# Designing a minibinder against a peptidylprolyl isomerase

A tryptophan lies among tyrosines and a phenylalanine at the site addressed here, on a peptidylprolyl isomerase. The binder is a helical protein of 89 residues with an N-terminal loop. Every structure and outcome below reflects how a predictive model sees the interface; none comes from an experiment.

Target sequence: MSLQIEVTQKGNGDREAKAGDNVSVHYRGALASNGEKFDASHDRSKPLAFKLGAGQAIQGWDQGISGMVVGEKRKLTIPPSLGYGNQKVGPIPAGSILGTNQTVIPV

Starting binder: QSFPAPFAAGGVSALMQYIADEVKEKYGDMSDEKVLEYLEENPEKFDAIVEFMKIFMKNNKKMFKGNLEIFEENLGSAAYERLKEKLSQ

Predicted complex (target, then binder):
Amino acid sequence: MSLQIEVTQKGNGDREAKAGDNVSVHYRGALASNGEKFDASHDRSKPLAFKLGAGQAIQGWDQGISGMVVGEKRKLTIPPSLGYGNQKVGPIPAGSILGTNQTVIPV
Amino acid sequence: QSFPAPFAAGGVSALMQYIADEVKEKYGDMSDEKVLEYLEENPEKFDAIVEFMKIFMKNNKKMFKGNLEIFEENLGSAAYERLKEKLSQ
Repeated sequence: MSLQIEVTQKGNGDREAKAGDNVSVHYRGALASNGEKFDASHDRSKPLAFKLGAGQAIQGWDQGISGMVVGEKRKLTIPPSLGYGNQKVGPIPAGSILGTNQTVIPV
Repeated sequence: QSFPAPFAAGGVSALMQYIADEVKEKYGDMSDEKVLEYLEENPEKFDAIVEFMKIFMKNNKKMFKGNLEIFEENLGSAAYERLKEKLSQ
């Protein structure tokens, strides 16, 4: 399967995120197989900041967050090849398809 | 604050940020000496970063380079040299 991108809420800014930008996101991640949450930025009350397109997040995020505007929400369904592949990572089993919802926050 | 599990989305960079926040909270500064002291007192956290970095080194050179850069930015040059030593083992 390939990366699936669903825009679930329109943003309200003009500028699209692109490779090289520092972005800040609030997000929730769950296993696609059973809906079990493995992570959420709100559990820390803090968005995650990273440089887009620089490999600082999984490849599915570098691809799926590109083009987002502030306030936009996207649901990503991320195949293992764009996630962590066949490696167990904390609560995420090897070979997992990841579901993430995220919103870009002003920096 | 519970330990984040952004490993699935944010890679290991959120663990590095979590450690930086803990050093600031525990010691009140981010000097190389205090960062190294924290890592020596918390080897399981440093070992987790090393484990992720080795996975990236073998499987995703872009993530390896990006997270190596963020490691030095968050945790400083002395810790960075220590990380490089561990990655060569």

Each candidate is compared with the reference, the best design so far. All replacements are in the binder.

## The N-terminal loop and its neighbors

The first candidate combines P6G and I70V. Loop residue Pro6 grazes the target's Asp39, while Ile70, in helix 4, rests on its Gln56. The predicted effect is positive, and this becomes the reference. Gly6 brushes Phe38 and Asp39, and Val70 keeps its partner. Glycine may free the loop, though the contacts reveal little.

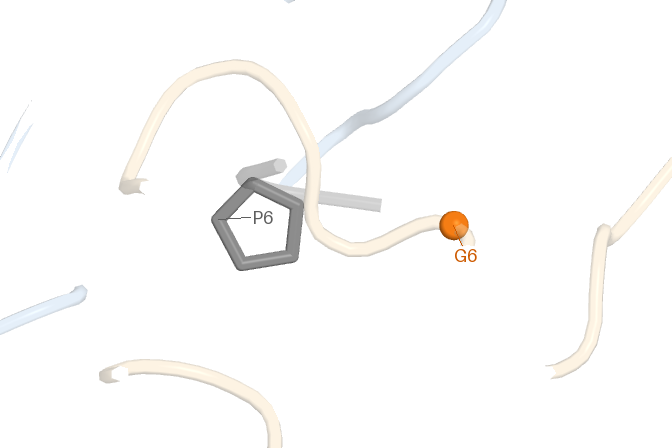
P6G, with the old binder overlaid on the new pose and no target residue near enough to draw; in close-ups, old side chains are gray, new ones orange and target residues blue. The close-ups each come from a single predicted structure, whose polar contacts are dashed; the description keeps to bonds found in a majority of the models.

A8K and A9I alter two loop alanines whose backbones hydrogen-bond to the target's Asp39. Ala8 also bonds to Tyr84 and touches Phe38 and Ile92; Ala9 meets Tyr27 and Trp61. By the model, this candidate is far less likely to bind. No reliable pose emerges, perhaps because a long cation and a branched side chain crowd the aromatic pocket.

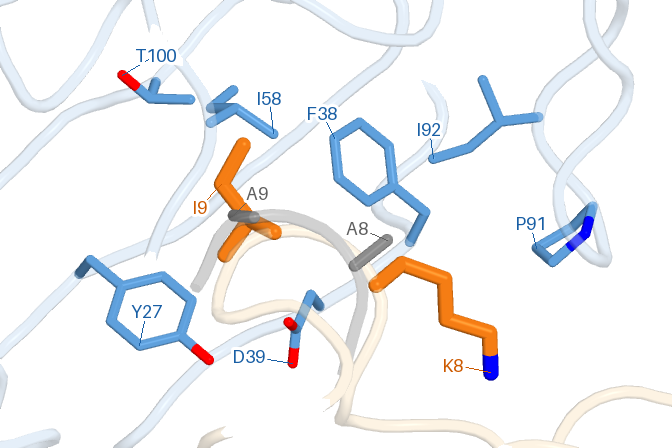
A8K and A9I near the target's Tyr27, Phe38, Asp39 and Ile92.

F7W, A14L and D21S replace a loop contact with the target's Arg44 and two helix 1 contacts, Ala14 against Leu48 and the Asp21 salt bridge to Lys46. Together they are expected to hurt badly. The binder cannot be placed with confidence; added bulk and the missing charge are both plausible causes.

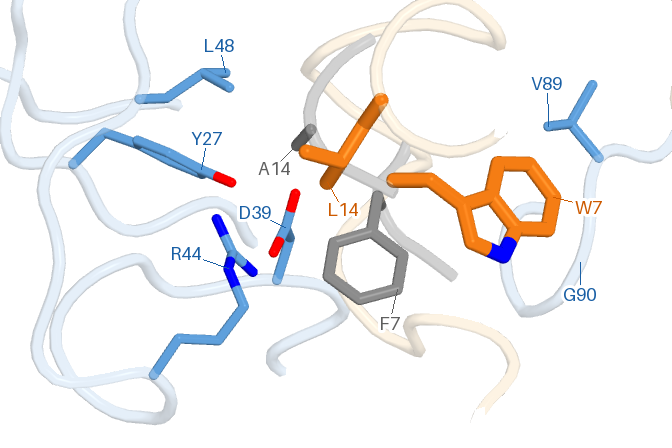
F7W and A14L near the target's Arg44 and Leu48.

Of the residues changed by S2N, S13A and M30V, only Ser13 steadily touches the target, hydrogen-bonding to the backbone of Gln56. The modelled interface improves greatly, and all three replacements are carried forward. Ala13 packs against the target's Leu48, and it and Val12 make backbone bonds to Gln56. Alanine probably suits this nonpolar spot and favors the helix, although its effect is not isolated.

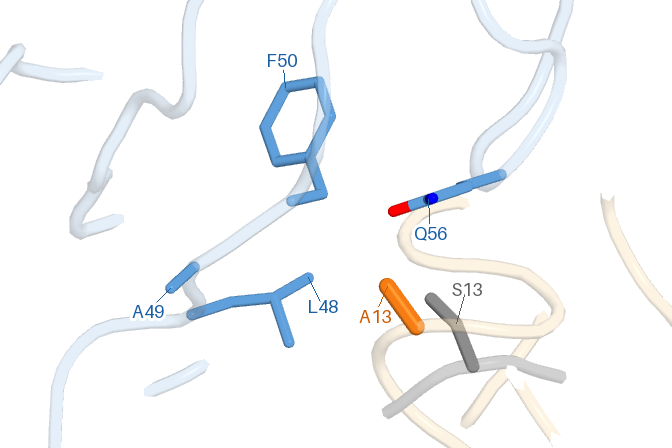
S13A beside the target's Leu48, Ala49, Phe50 and Gln56.

## The aromatic pocket

F7M, A9E and F52W involve Phe7, now only lightly engaged; Ala9, against the target's Tyr27, Phe38, Asp39 and Trp61; and Phe52 of helix 3, on its Val89. The predicted effect is strongly negative. Met7 touches Arg44 and Trp52 retains Val89. Glu9 reaches Thr100 but loses the backbone bonds to Asp39 and Ile58, and burying its charge is probably costly.

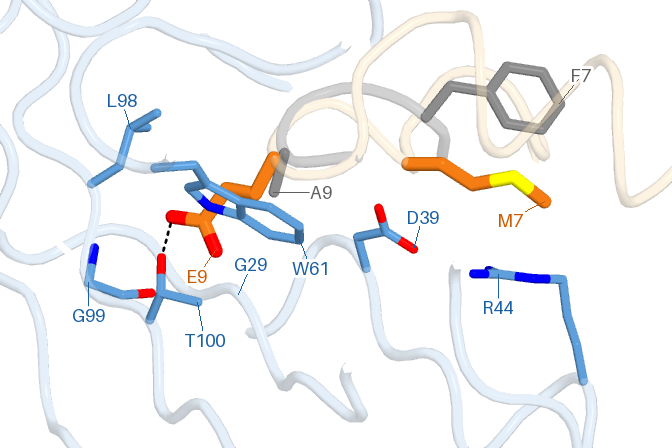
A9E and F7M with the target's Asp39, Arg44, Trp61 and Thr100.

A9F changes the same pocket residue, alongside G11S and V12F. Gly11 skims the target's Gln56 and Ala57, and Val12 shares a backbone bond with Gln56. The modelled interface deteriorates. In a shifted pose, Phe9 lies outside the pocket against Arg44, and Phe12 has no steady partner, suggesting that the enlarged segment cannot seat as before.

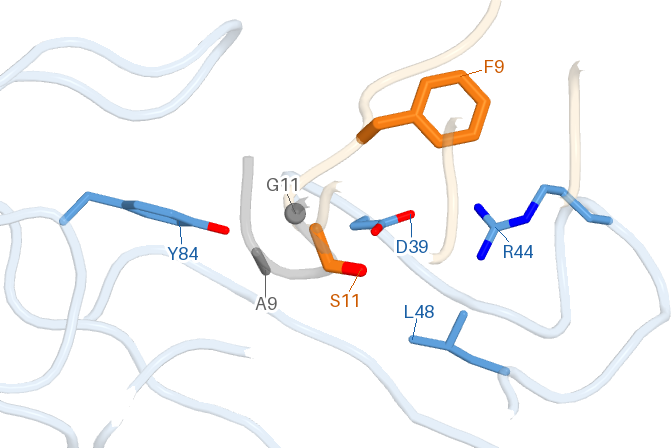
A9F and G11S near the target's Asp39, Arg44, Leu48 and Tyr84, with the old binder overlaid on the new pose.

A9Y comes with I55A and K58L in helix 3, where Ile55 touches the target's Tyr84 and Gln87, and Lys58 also meets Gln87. The model rates binding much less likely. Tyr9 enters the pocket and bonds to the backbone of Ala30 and Gly99, but the pose moves and both helix 3 positions largely let go. Filling the pocket apparently does not compensate.

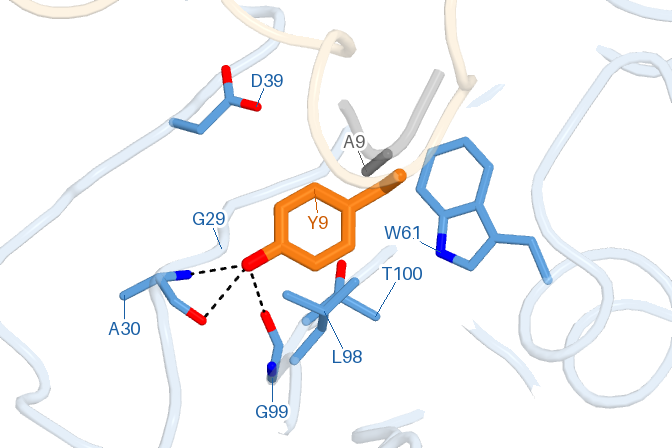
A9Y among the target's Ala30, Asp39, Trp61 and Gly99.

## The helices and loop along the rim

The next candidate carries Q17Y, I55V and M63R. Gln17, in helix 1, hydrogen-bonds to the target's Arg44 and Pro47 backbone; Ile55 lies on Tyr84 and Gln87, and Met63, in helix 4, on Ala54 and Gly55. The set is expected to hurt. Val55 keeps its contacts and Arg63 gains a salt bridge to the target's Asp62, but Tyr17 trades both hydrogen bonds for one to Ala49, a possible cause.

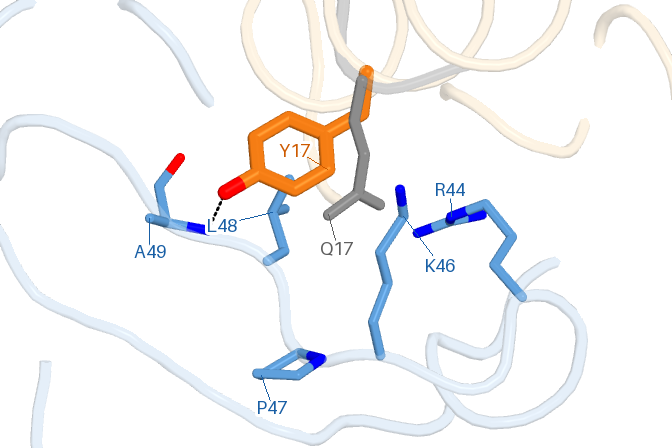
Q17Y beside the target's Arg44, Pro47, Leu48 and Ala49.

F7D, Q17W and D21N replace the lightly engaged Phe7 and the two polar residues facing the target's Arg44 and Lys46. The predicted effect is heavily negative. No dependable pose remains, conceivably because this basic edge loses a hydrogen-bonding partner and a salt bridge at once.

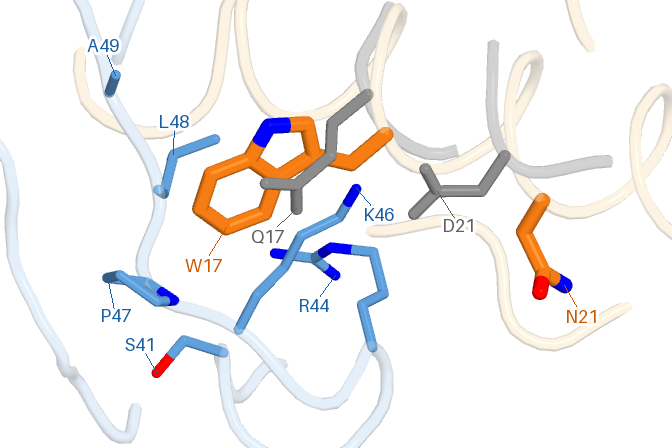
Q17W and D21N near the target's Arg44 and Lys46, with the variant overlaid on the earlier pose.

With A8E, G10Y and N60Y, two loop residues that bond to the target's Asp39 through their backbones change, as does Asn60, which grazes Gly55, Ala57 and Gln59. The modelled interface deteriorates sharply. Tyr60 reaches Tyr84, Tyr10 occupies the pocket and Glu8 barely engages, while the binder's Ala9 leaves Trp61. The ring seems to push the loop out of register.

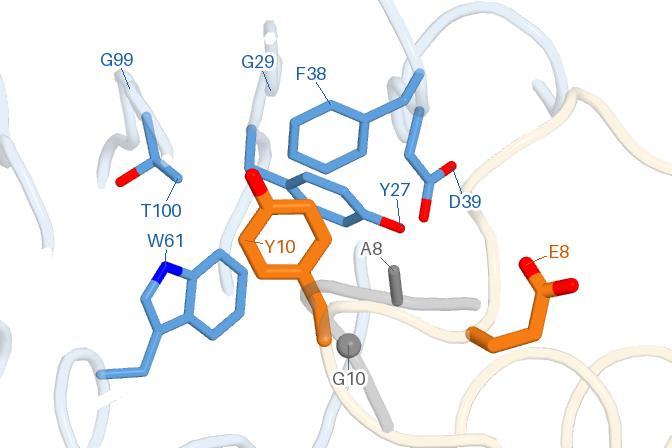
G10Y and A8E with the target's Tyr27, Phe38, Asp39 and Trp61.

G6F, A14P and N67L alter Gly6, now backbone-bonded to the target's Arg44; Ala14, on Leu48; and Asn67 of helix 4, bonded to the Gly55 backbone. This candidate is far less likely to bind, by the model. Both bonds vanish and the pose shifts. Pro14 still meets Leu48 but may distort helix 1, since neighboring Ala13 loses its contacts.

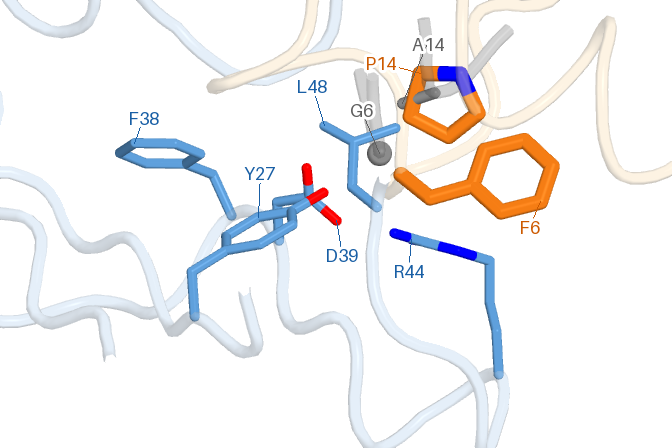
G6F and A14P near the target's Asp39, Arg44 and Leu48.

In Q17M, Y18E and N59Y, Gln17 is the main contact with the target's Arg44, which Tyr18 only brushes, while Asn59 of helix 3 touches Tyr84 and bonds to Gln59. A large negative effect is predicted. Met17 keeps only Leu48, Glu18 forms no salt bridge, and Tyr59 moves to Gln87. The lost polar contacts offer a likely explanation.

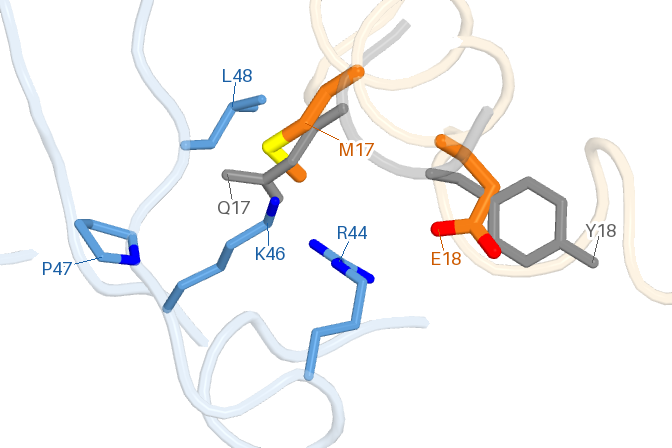
Q17M and Y18E beside the target's Arg44, Lys46 and Leu48.

A9T and A14D add polarity to the alanines in the pocket and on the target's Leu48. The pair is expected to hurt considerably. Thr9 bonds to Asp39 but loses the Ile58 backbone link. Asp14 gains bonds to Tyr27 and Arg44, yet sits close to the like-charged Asp39, and repulsion may outweigh those gains.

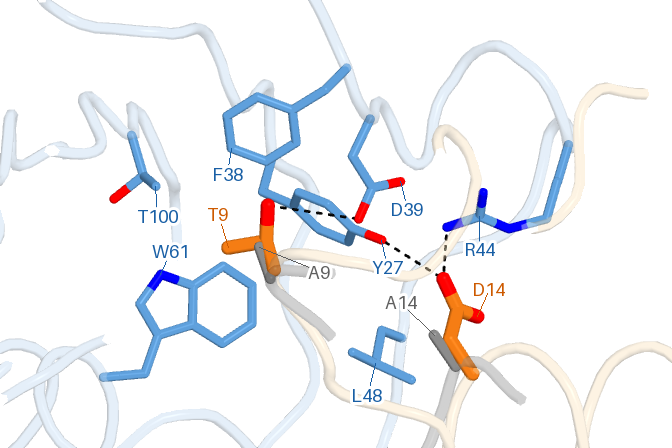
A9T and A14D among the target's Tyr27, Asp39, Arg44 and Leu48.

A14I, at the Leu48 contact, accompanies F56Y and N59D in helix 3. Phe56 covers the target from Gly55 to Ile58 and, like Asn59, touches Tyr84. Binding becomes much less likely in the model, which finds no convincing pose. Position 14 may have room only for alanine, though the other replacements could contribute.

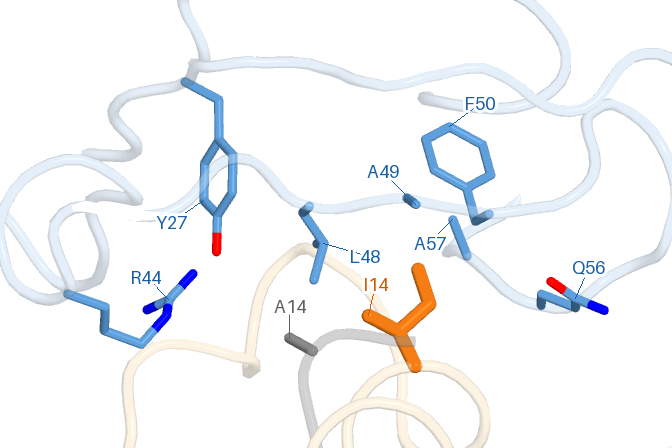
A14I near the target's Tyr27, Leu48 and Phe50.

N60M and N67D change the weakly engaged Asn60 and the Asn67 that bonds to the target's Gly55. The modelled interface deteriorates. Met60 packs on Gly55 and Gln59, but Asp67 loses the bond, plausibly because a carboxylate cannot donate one to a backbone carbonyl.

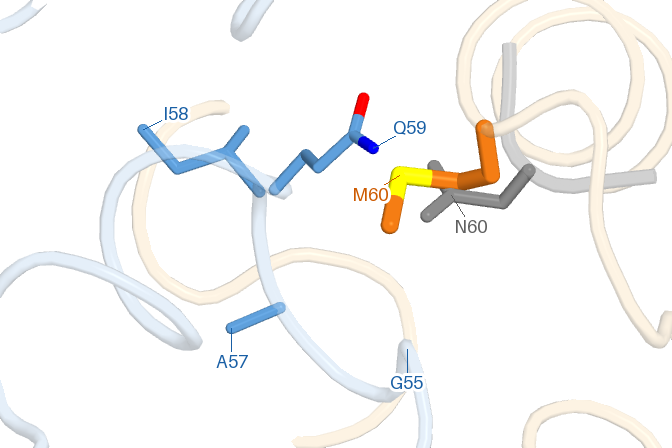
N60M beside the target's Gly55, Ala57, Ile58 and Gln59.

## The pocket and its flanking loop

A9M and K58R replace the pocket alanine and the lysine on the target's Gln87. The predicted effect is roughly neutral, so the reference stays. Arg58 only grazes Gln87, while Met9 reaches Ile58 and Thr100 and preserves both backbone bonds. A flexible, unbranched, nonpolar chain can apparently fit without unseating the loop.

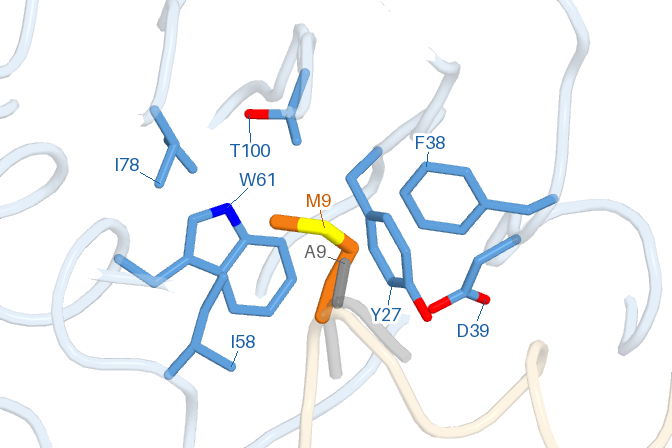
A9M among the target's Tyr27, Phe38, Ile58, Trp61 and Thr100.

F52M and V70S change the residues resting on the target's Val89 and Gln56, respectively. The pair is expected to help and enters the reference. Met52 spans Tyr84 and Val89, and Ser70 stays on Gln56. As the pose shifts, the binder's Phe3 gains Val89 and Ala8 gains Ile92, while Ala9 loses Trp61 and its Ile58 bond. Methionine's flexibility may permit this reseating, but neither replacement is tested alone.

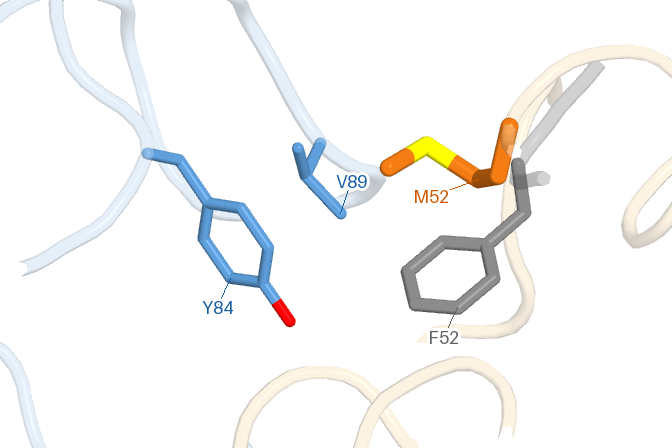
F52M against the target's Tyr84 and Val89.

A5W and G66F enlarge Ala5, on the target's Pro91, and Gly66 of helix 4, backbone-bonded to Gln56. The modelled interface deteriorates severely. Trp5 spreads over Val89 to Pro91, Phe66 exchanges its bond for contact with Ala54, and the binder's Phe3 leaves Val89. Ala9 regains Trp61, but the rings probably disrupt the close fit elsewhere.

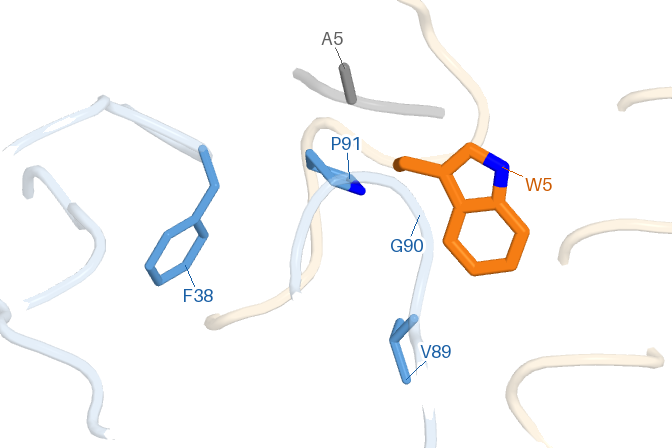
A5W beside the target's Val89, Gly90 and Pro91.

## The interface as a whole

The best design carries S2N, P6G, S13A, M30V, F52M and I70S, the last reached through valine. Its interface is confidently predicted, and by the model it is far more likely to bind than the start.

Final binder: QNFPAGFAAGGVAALMQYIADEVKEKYGDVSDEKVLEYLEENPEKFDAIVEMMKIFMKNNKKMFKGNLESFEENLGSAAYERLKEKLSQ

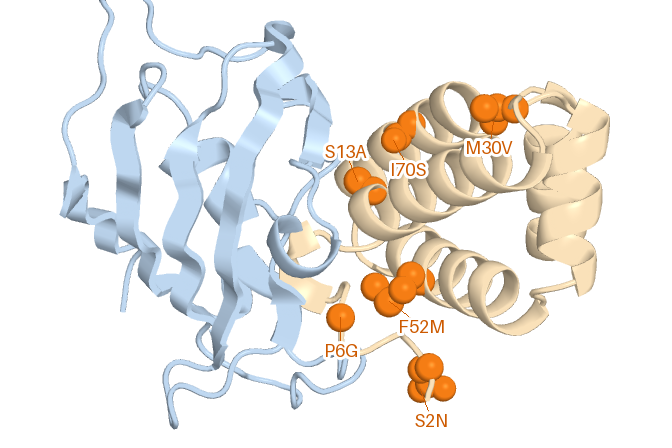
The final complex, with the target pale blue, the binder pale orange and side chains that differ from the start as orange spheres.

The predictions favor a compact loop of Gly6, Ala8, Ala9 and Gly10, presenting its backbone to the target's Arg44, Asp39 and Tyr84. Methionine is tolerated at position 9, whereas candidates with branched, charged or aromatic residues there fare worse.

In helix 1, they favor alanine at 13 and at 14, which rests on the target's Leu48, a hydrogen-bonding Gln17, and an acidic Asp21 opposite Lys46. Helix 3 is best served by nonpolar Met52 and Ile55 against the target's Tyr84, Val89 and Gln87. Helix 4 follows the target's Gly55 and Gln56 with Gly66, the amide of Asn67 and a small residue at 70.

Because replacements come in groups, these preferences remain inferences. The predictions chiefly warn against bulk at the close-fitting alanines and glycines, acidic side chains near the target's Asp39, and trading established hydrogen bonds for extra packing.